Substitutions in a minibinder against a DUF4219 domain-containing protein

Target, the DUF4219 domain-containing protein of Serpula lacrymans var. lacrymans: MSDSDPKFNLLSGTNYPQWSGEMQAWLMTKELWRLVSGTDKCPVTDAEAQEKCVLRAEKAAGTLYLNVTKEQCIHLDGIIHNPVKILEKLAAVHITKKPGTRFNA

Starting design, a 78-residue minibinder: NSLAEERIARVEELLAAAERARTAEEAERLIDQIDDIMELLSKDDANRFIDRVYALLEKYGIGEVSPVIAARHIRHRQ

Predicted structure:
């Protein structure tokens, strides 16, 4: 990580709320958040724009992967190139269902 | 194993359904399901379907696709 980037802790088993807010803010400043959240996709017909979009998505996936502890990396097996699925998987692992929600399902 | 064969068969079912879709919205929902399954396939298996996925995107005027599918298409068409 360069000295000029904000520093925040790697994702561990205990810090997801803080980590997720800081990671979202950082990705927003890099113009990557909309790709990670799934709001934006890659264009189909403009090859130059499509390639740039793919590179941005890979940057986002790499950023997410490099900011988790080794323990958390086990959740990312098979999806390290997909920033949307990385974010979804980490949320699913770290967000506990409330008892009322379970019974309403 | 039968898991990989089941995934391939499911992709083929979804592609056939998307080819018969009545609206772009219906086709896009089916393509999203195809996209999810293709990420679970081997590179060789997924490459069997990429041209058909792109033909559907063109047929229905869908201008965007997931970055993972876009990456496969760039590599496949070069």
């Amino acid at each position: 990580m360069s000295d000029s980037d904000p520093k925040f802790n790697l994702l561990s088993g205990t810090n997801y709320p803080q980590w997720s807010g800081e990671m979202q803010a950082w990705l927003m400043t890099k113009e990557l958040w909309r790709l990670v959240s799934g709001t934006d996709k890659c264009p189909v017909t403009d090859a130059e724009a499509q390639e740039k979009c793919v590179l941005r998505a890979e940057k986002a996936a790499g950023t997410l992967y490099l900011n988790v502890t080794k323990e958390q990396c086990i959740h990312l097996d098979g999806i390290i190139h997909n920033p949307v699925k990385i974010l979804e998987k980490l949320a699913a692992v770290h967000i506990t269902k409330k008892p009322g929600t379970r019974f309403n399902a | 194993n039968s898991l990989a064969e089941e995934r391939i068969a499911r992709v083929e079912e979804l592609l056939a359904a998307a080819e018969r879709a009545r609206t772009a919205e219906e086709a896009e929902r089916l393509i999203d399901q195809i996209d999810d399954i293709m990420e679970l396939l081997s590179k060789d298996d997924a490459n069997r379907f990429i041209d058909r996925v792109y033909a559907l995107l063109e047929k229905y005027g869908i201008g965007e696709v997931s970055p993972v599918i876009a990456a496969r298409h760039i590599r496949h068409r070069q």

All structures and binding outcomes below were computed predictions, and none was measured experimentally. Target residues are labelled as such, and all other residues belong to the binder.

The site comprised a target loop (K41 to V44), a helical surface beside it (target Q50, E51, V54 and A57) and a patch around target N82 and K85. In the starting design, the binder loop between helices 3 and 4 ran along the target loop, with main-chain hydrogen bonds joining G63 to target V44 and V65 to target C42. Binder helix 4 laid P67, A70, A71 and I74 against the helical surface and V68 against target N82. From helix 2, D32 and D36 formed salt bridges with target K41 and K85, respectively, and E39 hydrogen-bonded to target N82. Y54 in helix 3 met target V44 and Q50. Each mutant was made from, and compared with, the baseline, meaning the best design up to that point.

1. The first mutant was D32L/I74M, and its predicted binding held. Leucine removed the helix 2 charge that had paired with target K41 and only grazed that lysine. M74 kept the contacts of isoleucine with target Q50 and E51 and also reached target V54, while V68 met target H81. Either the salt bridge was dispensable or the added packing offset its loss. The starting design remained the baseline.

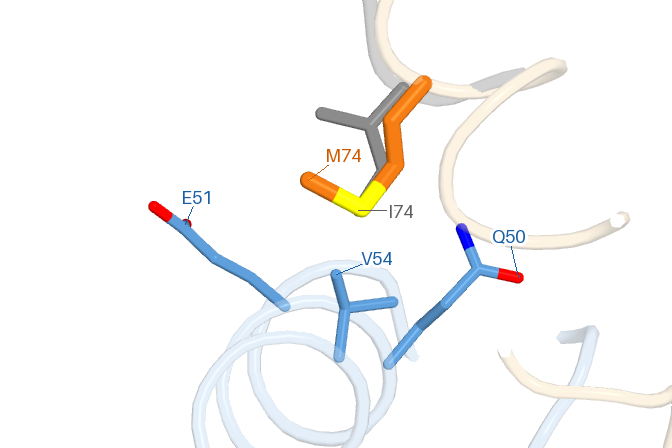
I74M beside target Q50, E51 and V54, with the old side chain in gray, the new one in orange and target residues in blue. Each close-up shows one of several predicted models, with close polar atoms joined by dashes; a bond that most other predictions lack is treated as absent in the text.

2. Predicted engagement of the target by I62R/V65L waned sharply. Both positions lay in the binder loop, where I62 had brushed target V44 and V65 had rested against it while bonding through its backbone to target C42. The mutant could not be placed on the target with confidence. A new charge or a longer side chain may have disturbed the pairing of the loops, but the two effects were not separated.

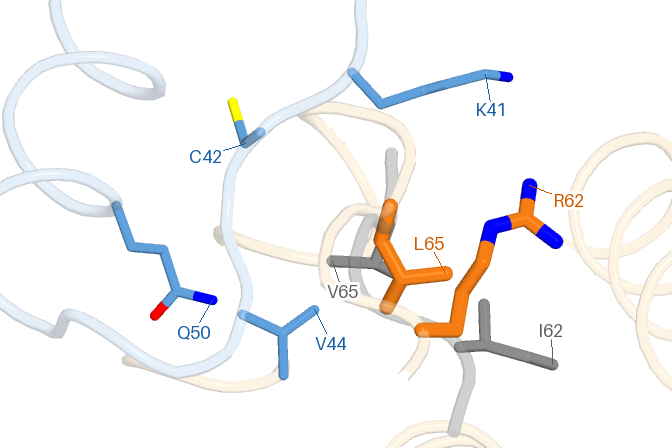
V65L and I62R with target K41, C42, V44 and Q50.

3. For E28Y/A70Y, the prediction was a large regression from the baseline. E28 in helix 2 had been marginal to target K41, whereas A70 in helix 4 had sat directly against target C42 and Q50. No reliable complex emerged. Crowding by an aromatic ring in a space that suited a methyl group was a plausible cause, although E28Y could also have contributed.

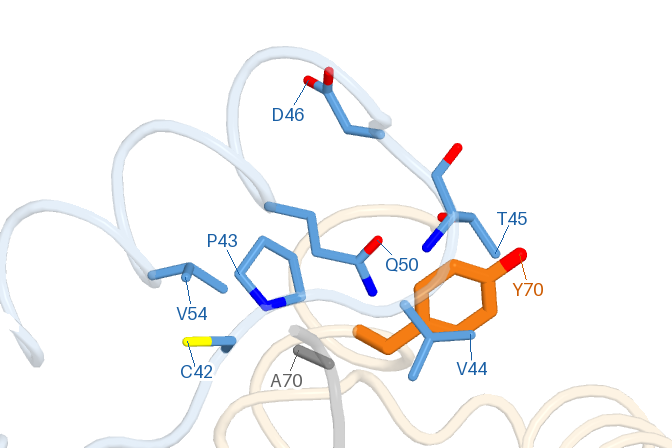
A70Y, overlaid on the baseline pose, among target C42, P43, V44, Q50 and V54.

4. The computed outcome of I34A/I74L was essentially no change. Position 34 in helix 2 made no lasting contact with the target before or after substitution. L74 preserved the packing against target Q50 and E51 and added target V54, and E39 packed against target N82. As with methionine, position 74 appeared to accept another sizeable hydrophobic side chain without clear benefit, and the baseline was kept.

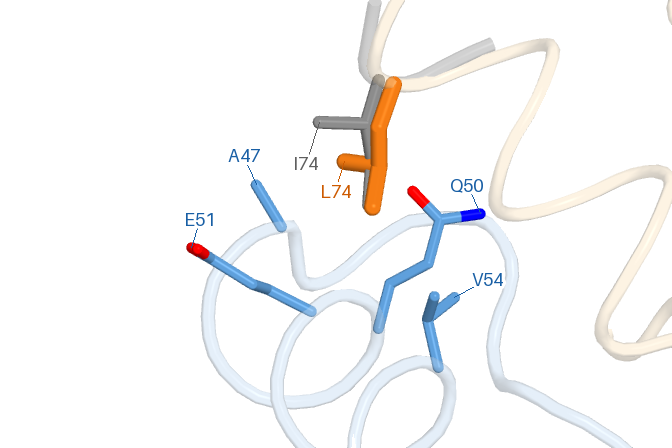
I74L with target A47, Q50, E51 and V54.

5. With E64S/V65Q, predicted binding worsened. The binder shifted, and the backbone hydrogen bond to target C42 passed from position 65 to S64. Q65 lay against target K41, where valine had covered target V44. New contacts of E58, V68 and H73 with target T45, H81 and Q50, respectively, came with the loss of the G63 backbone bond, the D32 salt bridge and the packing of E39 against target K85. This suggested that the original alignment of the loops was worth more than scattered additional contacts.

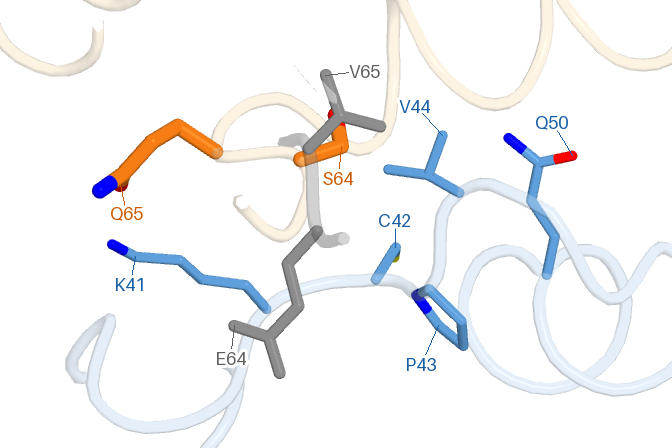
E64S and V65Q beside target K41, C42, P43, V44 and Q50.

6. Modelled engagement by the V65N/A71F mutant fell steeply, leaving no trustworthy bound arrangement. Asparagine put a polar amide where valine had made a hydrophobic contact with target V44. Phenylalanine put a large ring where A71 of helix 4 had fitted against target V54. Either mismatch could have accounted for the result.

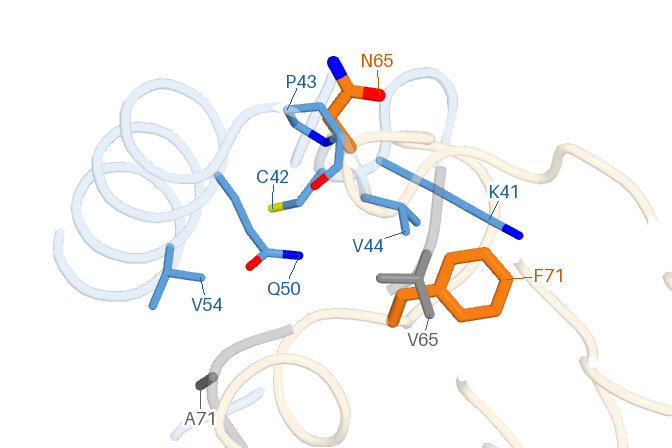
V65N and A71F, overlaid on the baseline pose, with target C42, V44, Q50 and V54.

7. D36Q/I62E registered as a predicted regression from the baseline. Glutamine removed the charge with which D36 had paired with target K85, and glutamate introduced an acid near the nonpolar target V44. Both were chemically plausible liabilities, but the position of the mutant on the target was too uncertain to show which mattered.

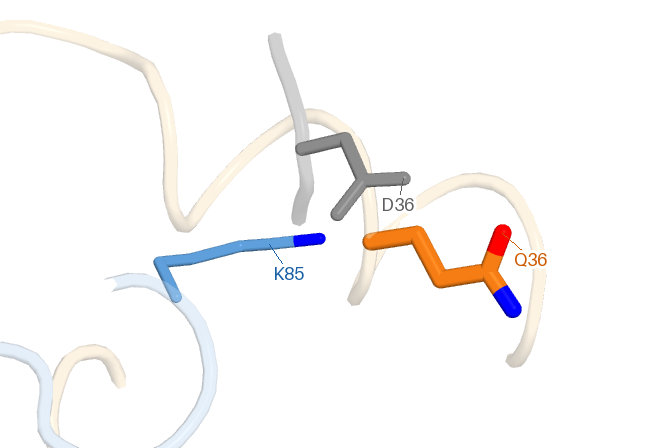
D36Q and target K85.

8. The outcome of E39H/E64G for predicted engagement was little change. H39 gave up the hydrogen bond to target N82 and only skimmed target I79, H81 and K85. G64 lost most of the packing that glutamate had made against target K41 and C42, while P67 gained a contact with target L35. Neither glutamate side chain therefore seemed essential. The substitutions were not carried forward.

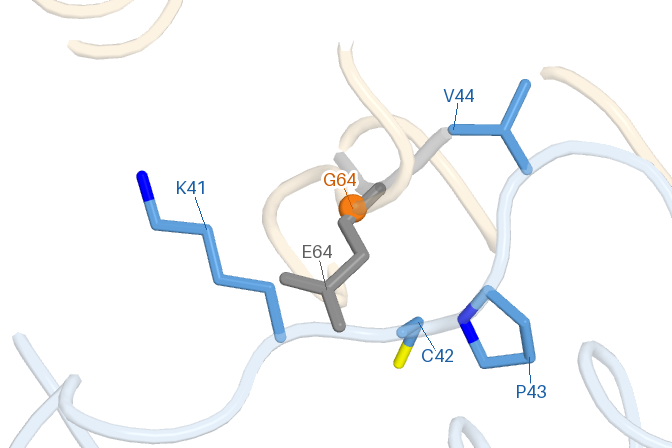
E64G alongside target K41, C42, P43 and V44.

9. In the case of G63V/S66Y, predicted binding became much worse. In the binder loop, G63 had supplied the backbone bond to target V44, and S66 had lain at the edge of target K41. The mutant had no well-defined docking position. Branched valine may have restricted the loop backbone, or tyrosine may have been too bulky just ahead of helix 4.

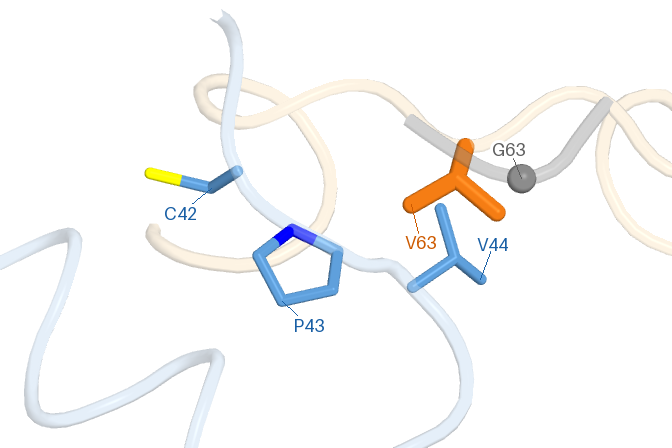
G63V, overlaid on the baseline pose, next to target C42, P43 and V44.

10. Expected engagement by D36L/A70K dropped markedly, and the complex could not be modelled confidently. Leucine could not maintain the salt bridge to target K85, and lysine placed a long, charged chain where alanine had met target C42 and Q50. Together with mutant 3, this was consistent with a need for a small residue at position 70, though neither mutant tested that position alone.

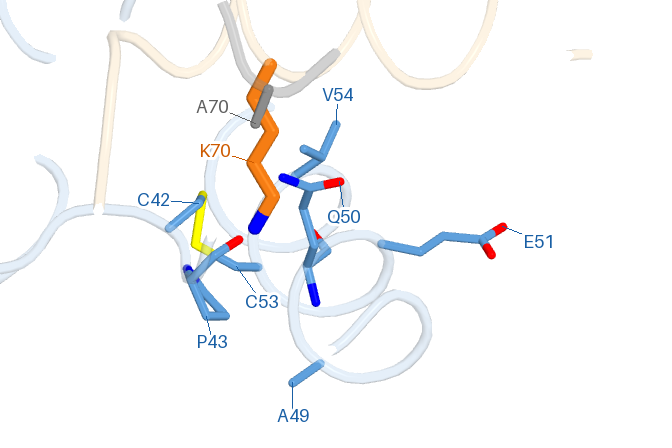
A70K, overlaid on the baseline pose, among target C42, P43, Q50, C53 and V54.

11. For E64T/V65A, the computed result was a step down from the baseline. Both loop side chains became smaller, and no dependable pose was obtained. Because even glycine had been tolerated at position 64 in mutant 8, V65A was the likelier cause. Alanine would offer target V44 less hydrophobic surface than valine had.

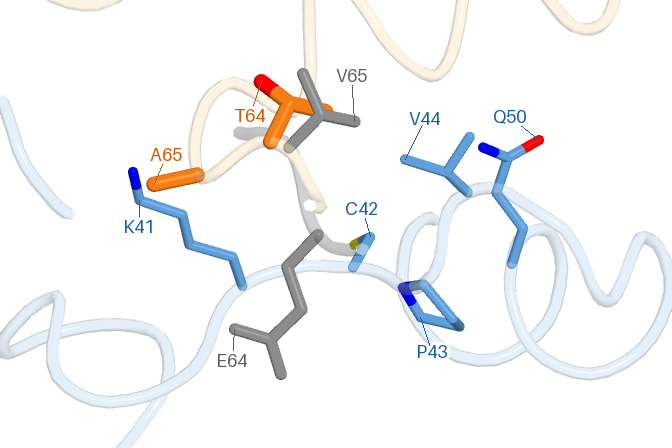
V65A and E64T, overlaid on the baseline pose, with target K41, C42, P43 and V44.

12. The predicted outcome of V65Q/P67L was a large loss, with the binding geometry left unresolved. Glutamine again replaced the valine facing target V44. Leucine replaced the proline at the start of helix 4, which had nestled against target C42 and A57. The decline exceeded that of E64S/V65Q, hinting that the compact, rigid proline ring helped to seat the helix.

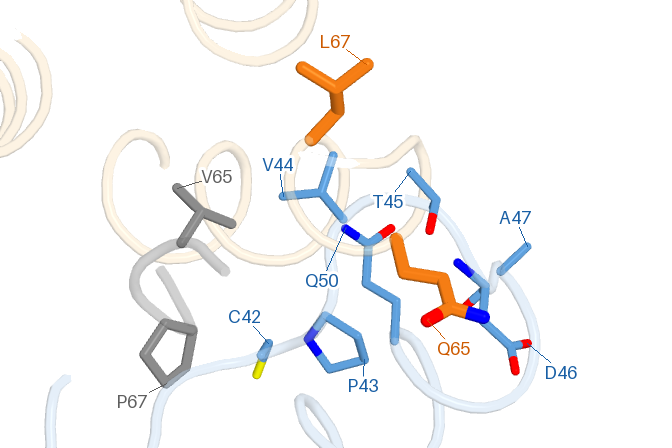
V65Q and P67L, overlaid on the baseline pose, with target C42, P43, V44 and Q50.

13. With E28S/H73M, predicted binding improved greatly. S28 had no persistent target contact, and M73 in helix 4 lightly touched target V44 as well as target Q50, which histidine had grazed. R77 gained a hydrogen bond to target Q50, and V68 met target H81. The D32 salt bridge disappeared, as did the packing of E39 against target K85 and of Y54 against target V44. Flexible, nonpolar methionine may have suited the surroundings of target V44 better than histidine, but these contacts did not explain the size of the gain or assign it to either substitution. This mutant became the baseline.

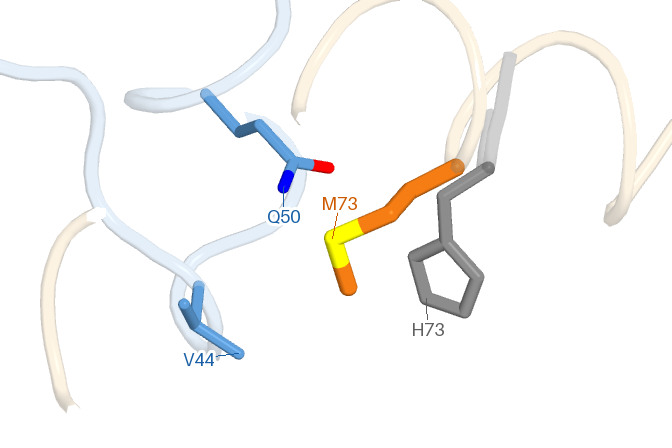
H73M with target V44 and Q50.

14. Computed engagement by G63K/I74L waned relative to the new baseline. K63 retained the backbone bond to target V44, and L74 covered target Q50, E51 and V54, just as I74 now did. Only the contact between V68 and target H81 was lost, so the contacts gave little explanation for the decline. The mutant was set aside.

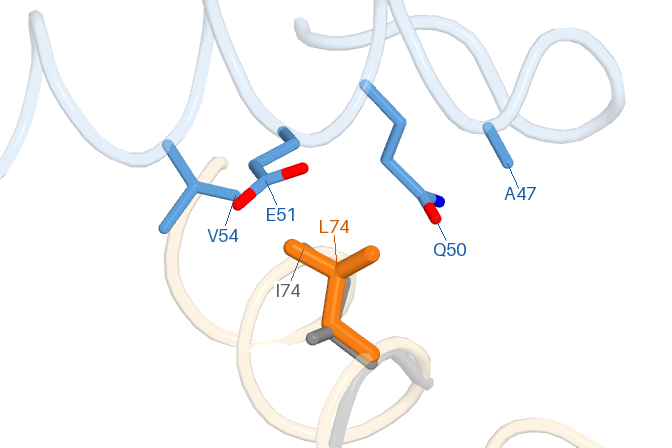
I74L facing target A47, Q50, E51 and V54.

15. E64D/V65L was predicted to fall far below the baseline. L65 kept both the backbone bond to target C42 and the contact with target V44, whereas position 64 exchanged target C42 for target K41. Starting contacts of D32, E39 and Y54 with target K41, N82 and V44 returned without rescuing the design. The contacts did not reveal the defect, but a second large loss involving V65L suggested that the shape of valine mattered as well as its hydrophobicity.

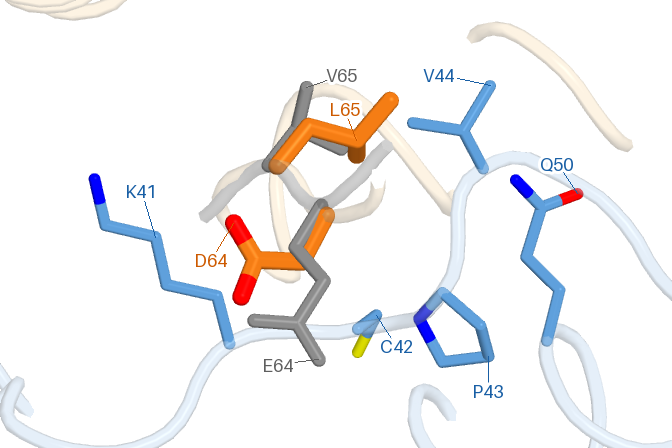
V65L and E64D with target K41, C42, P43, V44 and Q50.

16. The outcome of D35G/G63K for predicted engagement was an improvement. Position 35 in helix 2 had no stable target contact as either residue, and K63 preserved the backbone bond to target V44. Helix 2 nevertheless changed its contacts: S28 hydrogen-bonded to target K41, D32 regained its salt bridge to that lysine, and D36 traded its salt bridge with target K85 for a hydrogen bond to target N82. V68 left target H81, as in mutant 14. Since G63K had accompanied a loss there, D35G may have helped indirectly by letting helix 2 adjust, although it was not tested alone. Both substitutions entered the baseline.

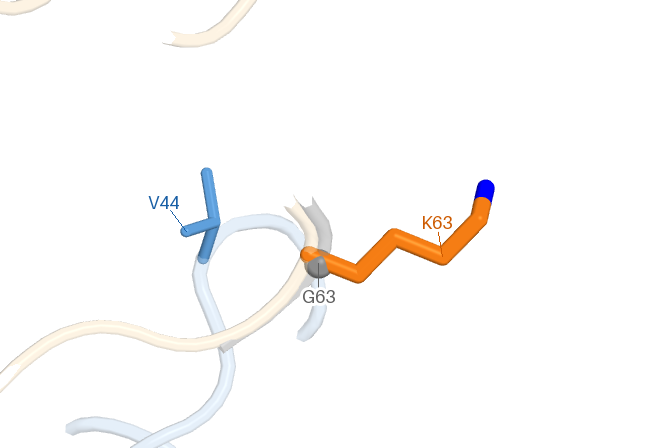
G63K and target V44.

17. With E12D/I74V, predicted binding held about level. Position 12 in helix 1 stayed out of steady contact with the target. The shorter V74 lost target V54 but still covered target Q50 and E51. Elsewhere, D36 recovered its salt bridge to target K85, E64 met target K41 and R77 met target A47. Reaching target V54 from position 74 thus appeared optional, and the baseline stood.

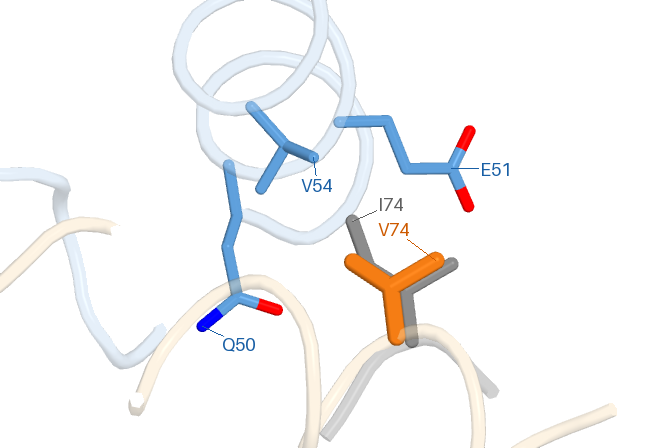
I74V with target Q50, E51 and V54.

18. Modelled engagement by L57Y/I74A weakened severely. L57 in helix 3 had packed against target V44, which tyrosine scarcely contacted. A74 kept only a glancing contact with target Q50 and lost target E51 and V54. The return of the salt bridge between D36 and target K85 did not compensate. Reduced packing was the probable cause, though the share of each position was unknown.

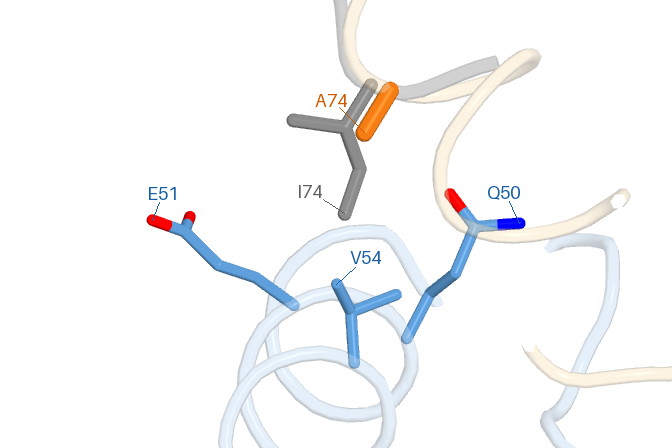
I74A with target Q50, E51 and V54.

The best design overall was mutant 16, which carried E28S/D35G/G63K/H73M relative to the start. It was predicted to bind far better than the starting design, and its interface was modelled with confidence.

Final design: NSLAEERIARVEELLAAAERARTAEEASRLIDQIGDIMELLSKDDANRFIDRVYALLEKYGIKEVSPVIAARMIRHRQ

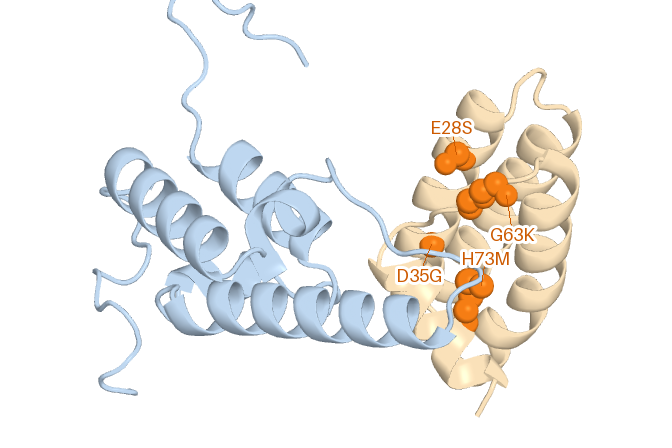
The whole final complex, with the target in pale blue, the binder in pale orange and the side chains that differ from the start as orange spheres.

Against this target, the predictions favored a binder loop paired backbone to backbone with target C42 and V44, with valine at position 65. Every mutant that replaced this valine, whether with leucine, alanine, asparagine or glutamine, fared worse, although each carried a second substitution. Position 63 kept its backbone bond as glycine or lysine, and position 64 could do without a side chain. Nonpolar L57 and M73 completed the packing around target V44.

Along helix 4, the predictions favored proline at 67, alanine at 70 and 71, and a hydrophobic residue at least as large as valine at 74, supported by V68 against target N82 and by R77 hydrogen-bonded to target Q50. In the best design, helix 2 supplied polar partners, S28 and D32 for target K41 and D36 for target N82 and K85, along with L40 against target G78. Individual salt bridges came and went without tracking predicted binding, although both mutants that replaced D36 declined. Within the limits of paired substitutions, the changes to avoid were replacing V65, P67 or D36, adding bulk at 70 or 71, crowding the loop with G63V/S66Y, and giving up the packing at 57 and 74.